The target is a bacterial single-stranded DNA-binding protein.

Target sequence: MLNKAELIGRLGADPEIRYTQNETPVAVFSLATNEQWKDQNGETKERTEWHRIVAWDKLAKICEDYLNKGKLVYVEGPLRTRSWEDKEGVTRRVTEVVARTIKMLDRAGDSGKEDVPPPVEEDIPF

Starting nanobody (both chains are numbered sequentially): QVQLQESGGGLVQAGGSLRLSCATSTHSLGRYLMAWFRQAPGKEREFVAVLRGSKGRTDYANSVKNRFTISRDNAKNTVYLQMNSLKPEDTAVYYCAAFDVYDTSADSKYDYNWGQGTQVTVSS

The predicted pose of the binder on its target:
């Protein structure tokens, strides 16, 4: 069976770094992907999809040290869906891409030239 | 693959200083995690210093902390190791190493690209 997402997009903010009880580092960031098409009237339309990316261990450290808001990256890895209850007792779900490979596509020093819309944030446990 | 050439090794008396250079073939030095390792005769290669992150963070092995300084010159695409207060136990072949952080996977250990090495000999 196959479970893999491949994404090219820009970070919406600097990665968030946390540690598990076992002191394993984890990095979390949002990745924006843009899509353009023409509608029935020939007008250009645009949509942005936001993806939650999770990186562990070595990749988490690389994210901490080298990624920042606006960086253009390729990410691939399996999709994972998690559930939890928020502080009001509401069941929440999130689908994440667990990064297996990250490729930085900007030249060093060229990242962050465009404003990237900030993601909608929620408190999401690890 | 990035090419690395070390220079600046030689014979020096204990307490002396040397500066090693690592010339790189890249025009984008910031894409690499840059490190120095050393290997003394009969021993395994050991970590000495690393320069990492877009802001140029540095870390050192305990045995060289406060005596050695790693730095870089992005205009010359060159990494340096300034070695002060040298001791006979610093005698080794010193290797420059580069890891391309722009292409990283979860499964691999750091797969460094290595230079040829430069001999440092510290006489007592």
């Amino acid at each position: 069976m196959l479970n893999k997402a491949e994404l090219i997009g820009r970070l919406g903010a600097d990665p968030e770094i946390r540690y598990t009880q076992n002191e394993t580092p984890v990095a979390v960031f949002s990745l924006a992907t843009n899509e353009q098409w023409k509608d029935q009237n020939g007008e250009t339309k645009e949509r942005t999809e936001w993806h939650r990316i999770v990186a562990w261990d070595k990749l988490a450290k690389i994210c901490e040290d080298y990624l920042n808001k606006g960086k253009l990256v390729y990410v691939e890895g399996p999709l994972r869906t998690r559930s939890w209850e928020d502080k009001e007792g509401v069941t929440r779900r999130v689908t994440e891409v667990v990064a297996r490979t990250i490729k930085m596509l900007d030249r060093a020093g060229d990242s962050g030239k465009e404003d990237v819309p900030p993601p909608v944030e929620e408190d999401i446990p690890f | 693959q990035v090419q690395l050439q070390e220079s600046g090794g030689g014979l020096v008396q204990a307490g002396g200083s040397l500066r090693l250079s690592c010339a790189t073939s890249t025009h984008s030095l910031g894409r690499y995690l840059m490190a120095w390792f050393r290997q003394a005769p009969g021993k395994e290669r050991e970590f000495v210093a690393v320069l990492r992150g877009s802001k140029g963070r540095t870390d050192y092995a305990n045995s060289v902390k406060n005596r050695f300084t790693i730095s870089r010159d992005n205009a010359k695409n060159t990494v340096y190791l300034q070695m002060n207060s040298l001791k006979p136990e610093d005698t080794a072949v010193y290797y420059c190493a580069a890891f391309d952080v722009y292409d990283t996977s979860a499964d691999s250990k750091y797969d460094y690209n290595w230079g040829q090495g430069t001999q440092v000999t510290v006489s007592s």

All structures and changes in binding described here are computational predictions, unconfirmed by measurement.

The first variant, V101M+T104V+A106V in CDR3, is favored by the calculation over the starting design and becomes the incumbent. V104 keeps threonine's backbone hydrogen bonding with target I102 and adds contact with L59 and I62 on a target helix. Replacing a hydroxyl with a methyl plausibly suits these aliphatic neighbors. M101 still lies against target I62 and Y66 but leaves M104, while V106 retains alanine's contacts with target L59 and R100. Some hydrogen bonds elsewhere in CDR3 lapse, and no single edit can be credited.

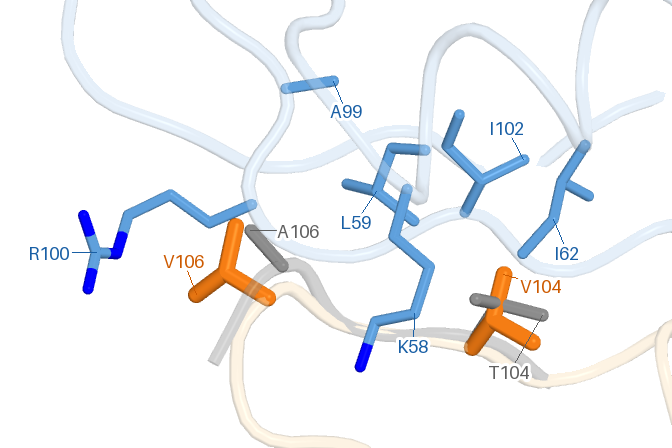
T104V and A106V near target K58, L59, I62, R100 and I102, with old side chains gray, new ones orange and target residues blue. Throughout, dashed lines are the polar contacts of just the one model drawn; a bond that most other predictions lack is treated as absent in the text.

R31L+V104Q is predicted to bind much more weakly than the incumbent. The variant cannot be placed reliably on the target, so its contacts are unknown. In CDR1, R31 only grazed target Y66, whereas V104 sat against target L59 and I62. A longer, polar glutamine in that nonpolar spot is the likelier cause, though the edits are not separated.

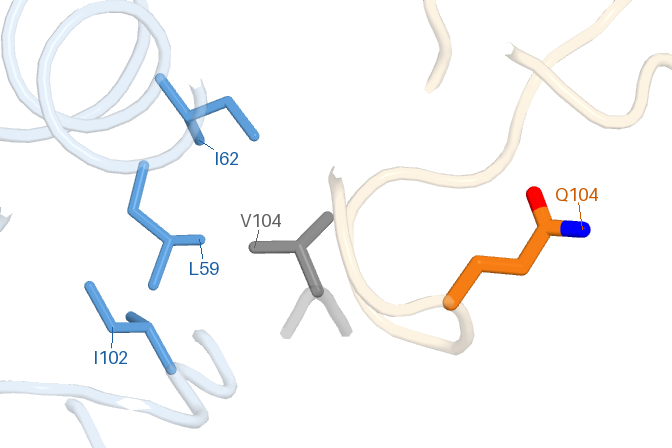
V104Q laid onto the incumbent's pose, near target L59, I62 and I102.

The calculation strongly favors S108I in CDR3, and it is carried forward. A backbone hydrogen bond to target K58 gives way to isoleucine resting against that residue. Lysine has a long hydrocarbon stem beneath its charge, which can make a good partner for a nonpolar side chain. Farther away, the backbones of binder Y32 and L33 gain hydrogen bonds to target Y66, and binder R52 settles against D65, so the benefit may extend across the interface.

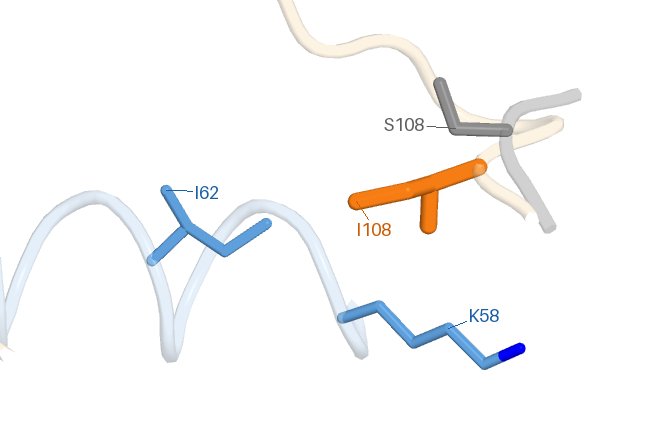
S108I beside target K58 and I62.

G53A, in CDR2, is strongly disfavored by the calculation. The glycine's backbone hydrogen-bonded to target Y66, which alanine hardly reaches. Binder S54 loses its backbone pairing with target D65, and R52 fits less closely against that residue, while binder K55 finds new contacts with E64 and D65. The methyl appears to shift the loop unprofitably, although this does not show that every side chain would.

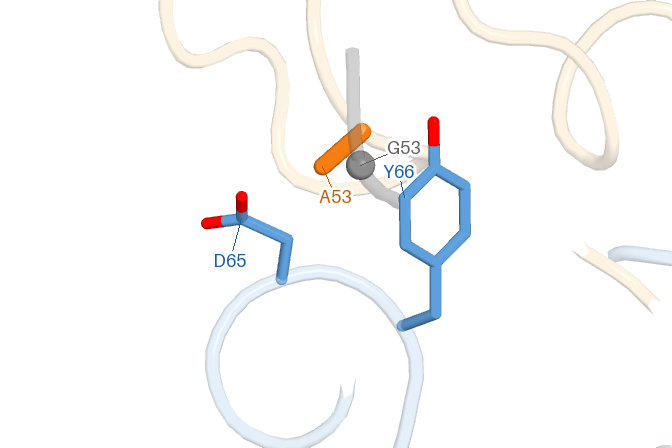
G53A beside target D65 and Y66.

With R52N+R57L, the nanobody is predicted to bind far more weakly, and no dependable arrangement of the complex emerges. Both CDR2 arginines formed salt bridges with D65 on the target helix, and R57 also paired with E64. Neither asparagine nor leucine is charged, so the loop presumably loses its electrostatic match to this acidic patch.

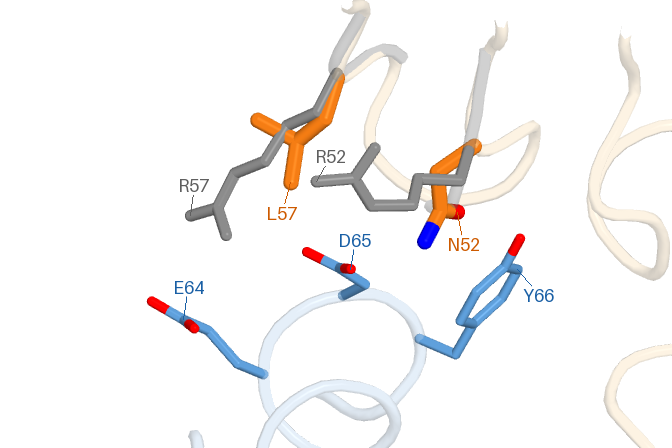
R52N and R57L laid onto the incumbent's pose, near target E64, D65 and Y66.

R57K+S105G is heavily disfavored by the calculation, with the binder's position left uncertain. Lysine keeps the charge that paired with target E64 and D65, but lacks arginine's broad, flat hydrogen-bonding group. In CDR3, S105 only skimmed target L59, R100 and T101, yet glycine there could loosen the backbone. Either edit, or both, may be responsible.

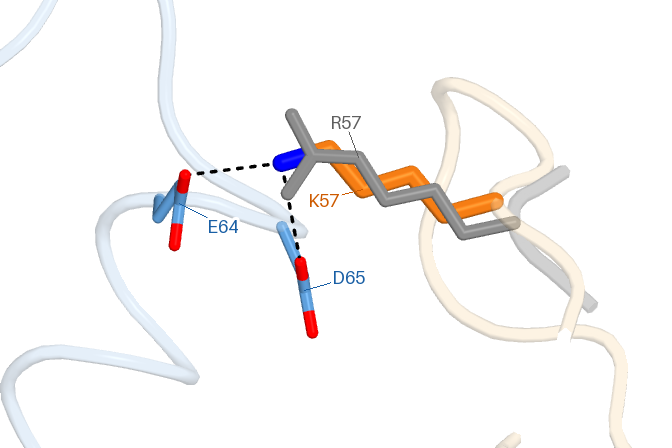
R57K beside target E64 and D65.

R57F alone is predicted to bind much more weakly. The salt bridges to target E64 and D65 disappear, and phenylalanine makes no lasting contact in their place. The backbone hydrogen bonds from binder Y32 and L33 to target Y66 are lost too. An aromatic ring offers bulk but no charge, which suggests that the arginine's pairing with the carboxylates matters.

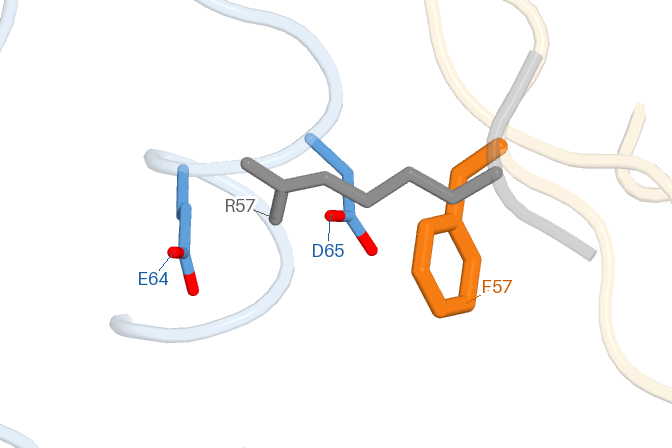
R57F beside target E64 and D65.

The calculation strongly disfavors R52L+G53K and gives no trustworthy structure for the complex. R52 lay against target D65 and Y66 and formed a salt bridge with D65, while the G53 backbone bonded to Y66. The variant preserves the loop's net charge, but a positive group one position along apparently cannot make up for what is disturbed.

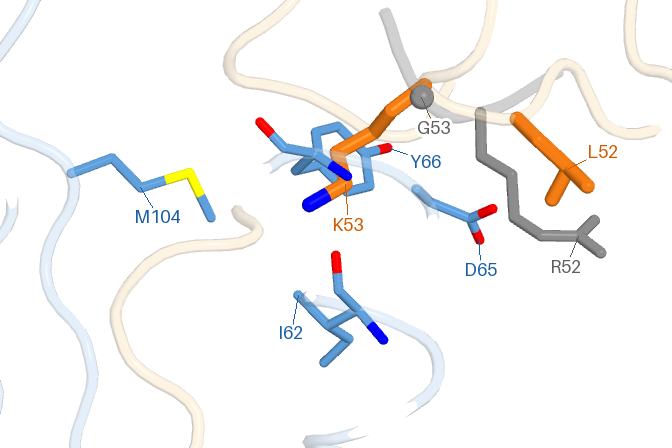
R52L and G53K laid onto the incumbent's pose, near target I62, D65, Y66 and M104.

V106T, in CDR3, is predicted to bind more weakly than the incumbent. Threonine keeps the backbone pairing and contact with target R100 but loses touch with target L59. Since the two side chains are nearly the same shape, the likely cost is a hydroxyl placed where a methyl suited the surroundings better.

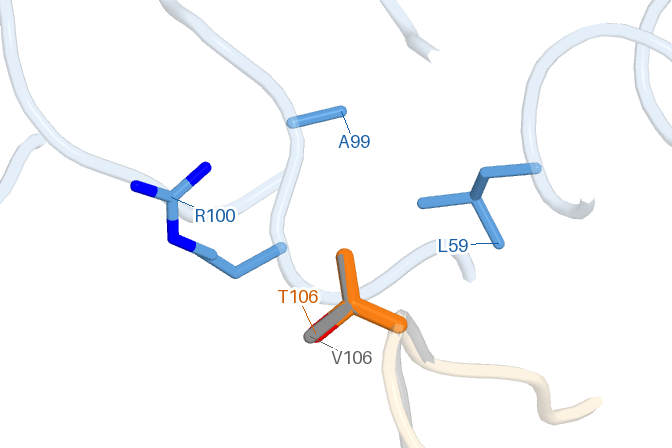
V106T beside target L59, A99 and R100.

R52K+G53S is disfavored by the calculation. Lysine only brushes target D65 and Y66, and arginine's salt bridge is gone. S53 gives up glycine's bond to Y66 but leans on D65 and hydrogen-bonds to its backbone, while binder K55 reaches the backbones of target E64 and L67. Binder Y32 also loses its bond to Y66. The new contacts seem not to repay the losses, though the contribution of each edit is unresolved.

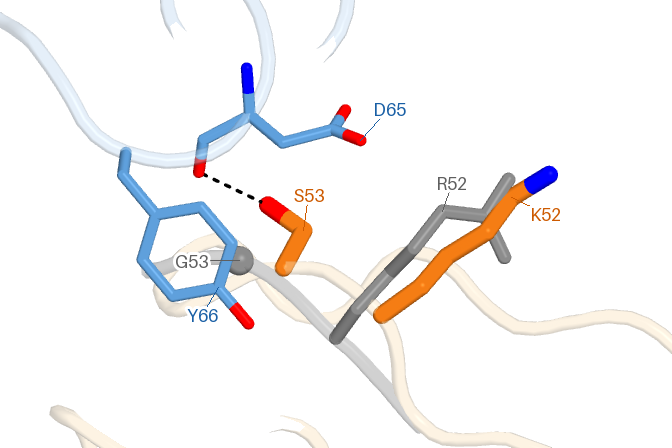
R52K and G53S beside target D65 and Y66.

R31I is predicted to bind more tightly and becomes the incumbent. Where arginine made only glancing contact with target Y66 and A108, isoleucine rests against M104 on a target strand, a natural pairing of nonpolar side chains. Binder Y102 gains contact with target L105 and gives up its hydrogen bond to K71, and binder V106 parts from L59. Those lost contacts are evidently dispensable here. The result also strengthens the suspicion that glutamine was the problem in R31L+V104Q.

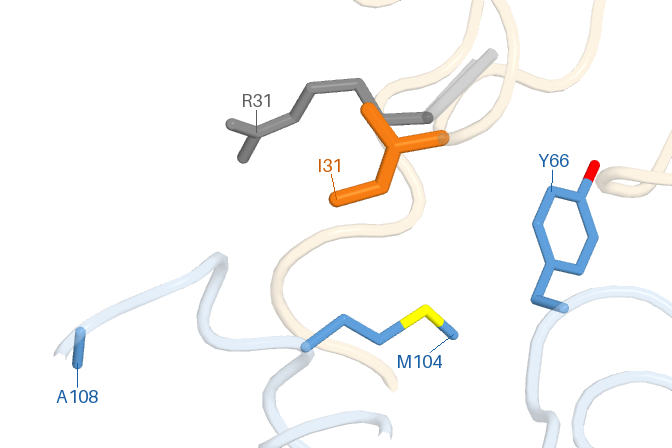
R31I near target Y66, M104 and A108.

For V104I+S105E, the prediction is much weaker binding, with no well-defined placement on the target. V104 was nestled among target L59, I62 and I102, where an extra carbon may not fit. Glutamate, meanwhile, brings charge and length to a position that scarcely met the target. The two possible costs cannot be told apart.

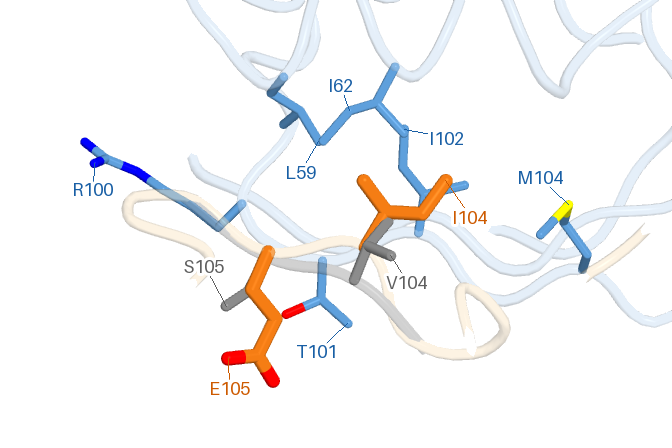
V104I and S105E near target L59, I62, R100, T101 and I102.

The calculation disfavors S105A on its own. Alanine, like serine, lies at the fringe of target L59, R100 and T101, so the contacts do not explain the result. The hydroxyl may help shape CDR3, but that is conjecture.

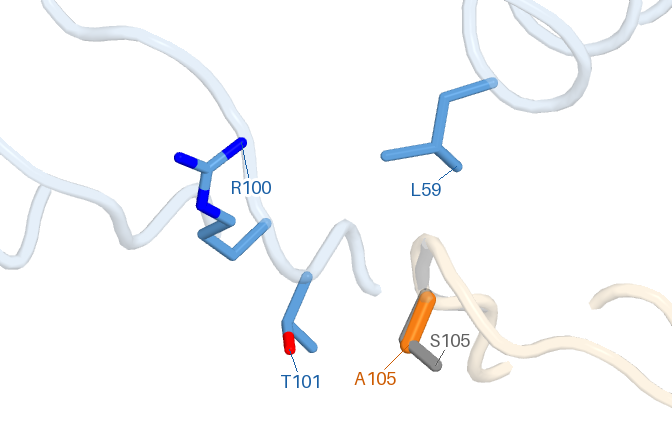
S105A near target L59, R100 and T101.

Y32Q, in CDR1, is predicted to bind more weakly. Its backbone hydrogen bond to target Y66 survives, but binder I31 loses contact with target M104, and binder Y102 with target M104 and L105. The tyrosine ring may therefore act indirectly, supporting the residues that meet the target strand.

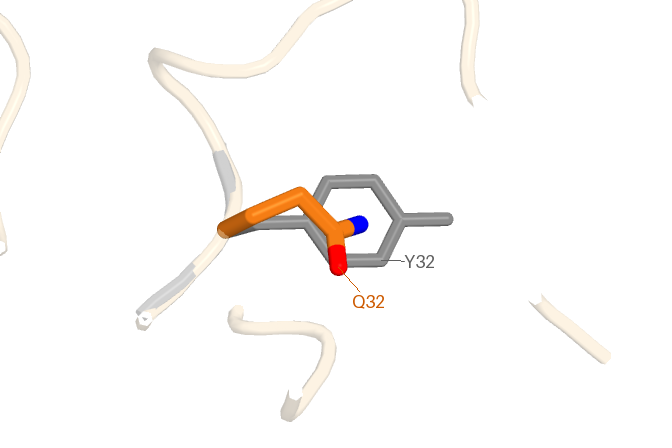
Y32Q, with no target residue close enough to be drawn.

R52H+R57Y+V104L is strongly disfavored by the calculation, which cannot settle on a binding arrangement. Mostly neutral histidine and uncharged tyrosine replace the arginines that paired with target E64 and D65, and a larger leucine replaces the valine among target L59, I62 and I102. Both regions are altered at once, so the loss cannot be assigned to either.

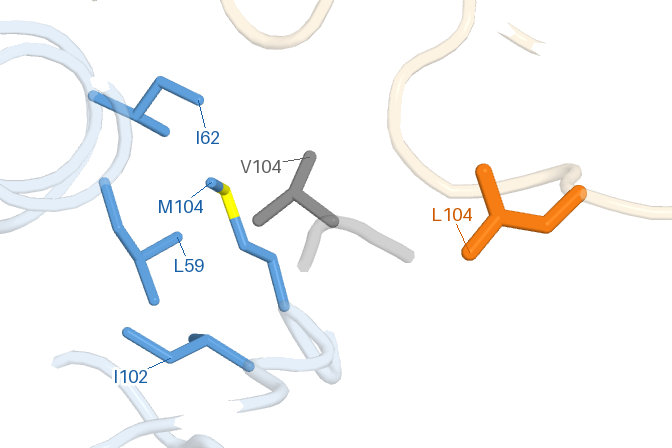
V104L laid onto the incumbent's pose, near target L59, I62, I102 and M104.

G53I+D103E is favored by the calculation, and both edits are carried forward. In CDR3, aspartate lay against target K103, and the longer glutamate reaches target T101 as well. Its negative charge suits a lysine neighbor, though no salt bridge is modelled. I53 loses glycine's hydrogen bond and only grazes target Y66. Binder S54 trades its backbone pairing with D65 for contact with Y66, K55 bonds to the backbone of target E64, and I31 reaches target R107, while R57 releases E64. Neither edit is isolated, but glycine is not essential at binder position 53. The contacts do not explain why isoleucine is accepted here when alanine alone was not.

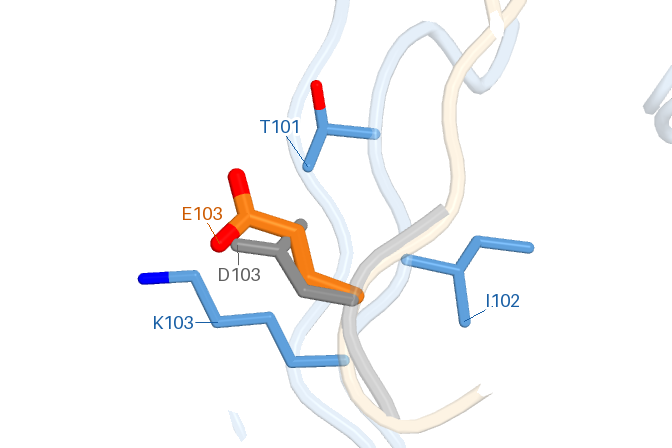
D103E beside target T101, I102 and K103.

With Y102L in CDR3, predicted binding is far weaker and the nanobody has no reliable position. The tyrosine spread across target K103, M104, L105 and R107 while pairing its backbone with M104. Leucine could in principle make the same backbone bonds, so the broad ring, perhaps with its hydroxyl, is probably what is missed.

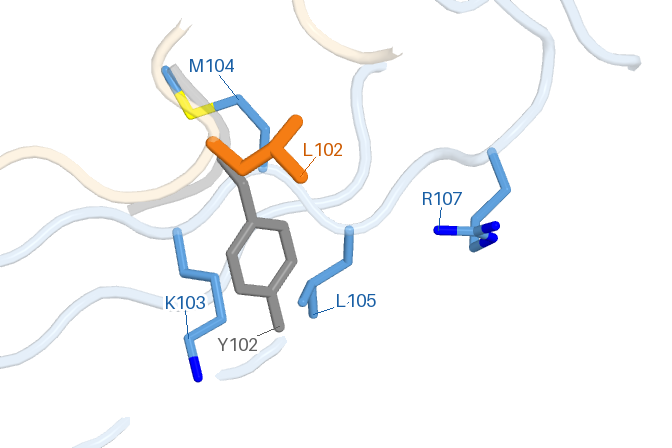
Y102L beside target K103, M104, L105 and R107.

V104L by itself is heavily disfavored by the calculation, and the binding geometry is undetermined. Valine fitted among target L59, I62 and I102 while pairing its backbone with I102. Leucine is also nonpolar, but it is longer and less inclined to form a strand. Together with the glutamine and isoleucine variants, this suggests a site with little spare room.

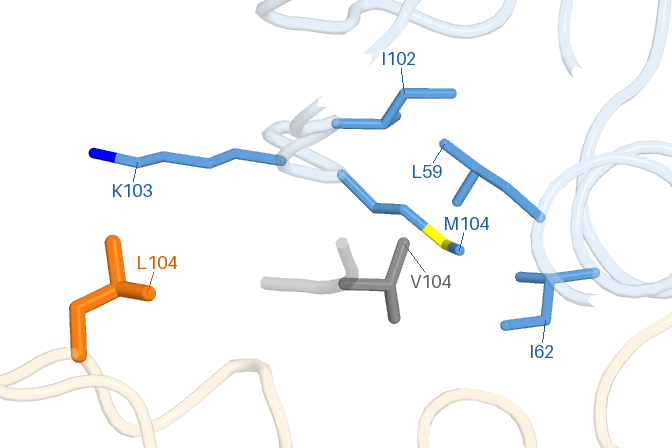
V104L laid onto the incumbent's pose, near target L59, I62, I102, K103 and M104.

The best design overall is R31I+G53I+V101M+D103E+T104V+A106V+S108I. It has a confidently modelled interface and is predicted to bind much more tightly than the starting nanobody.

Final sequence: QVQLQESGGGLVQAGGSLRLSCATSTHSLGIYLMAWFRQAPGKEREFVAVLRISKGRTDYANSVKNRFTISRDNAKNTVYLQMNSLKPEDTAVYYCAAFDMYEVSVDIKYDYNWGQGTQVTVSS

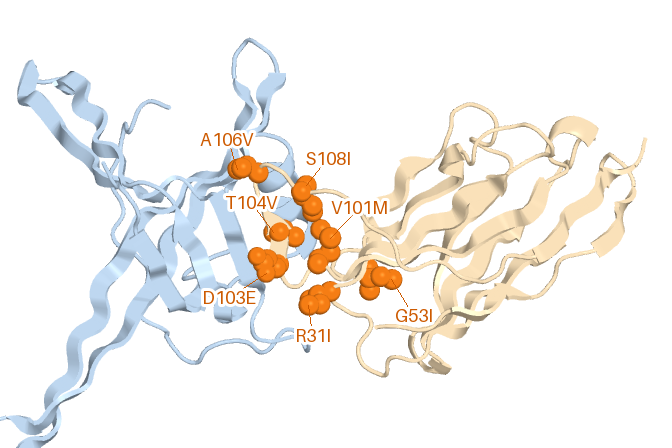
The whole final complex, with the target pale blue, the binder pale orange and side chains that differ from the start as orange spheres.

Against this target, the predictions favor a CDR3 that runs alongside a target strand, with binder positions 102, 104 and 106 pairing their backbones with target M104, I102 and R100. They favor tyrosine at 102, compact valine at 104, valine over threonine at 106, and serine over alanine at 105. Isoleucine is favored at 108, against target K58, and at 31, against target M104, with tyrosine retained at 32. Binder M101, I53 and E103 belong to favored combinations, but their individual value is unknown.

At the acidic patch on the target helix, the predictions favor keeping binder R52 and R57 paired with D65. Every variant replacing either is disfavored, even with lysine, although only R57F tests such a change alone. The calculation argues for avoiding loss of those arginines, loss of the rings at binder positions 32 and 102, alanine alone at 53, and anything larger than valine at 104.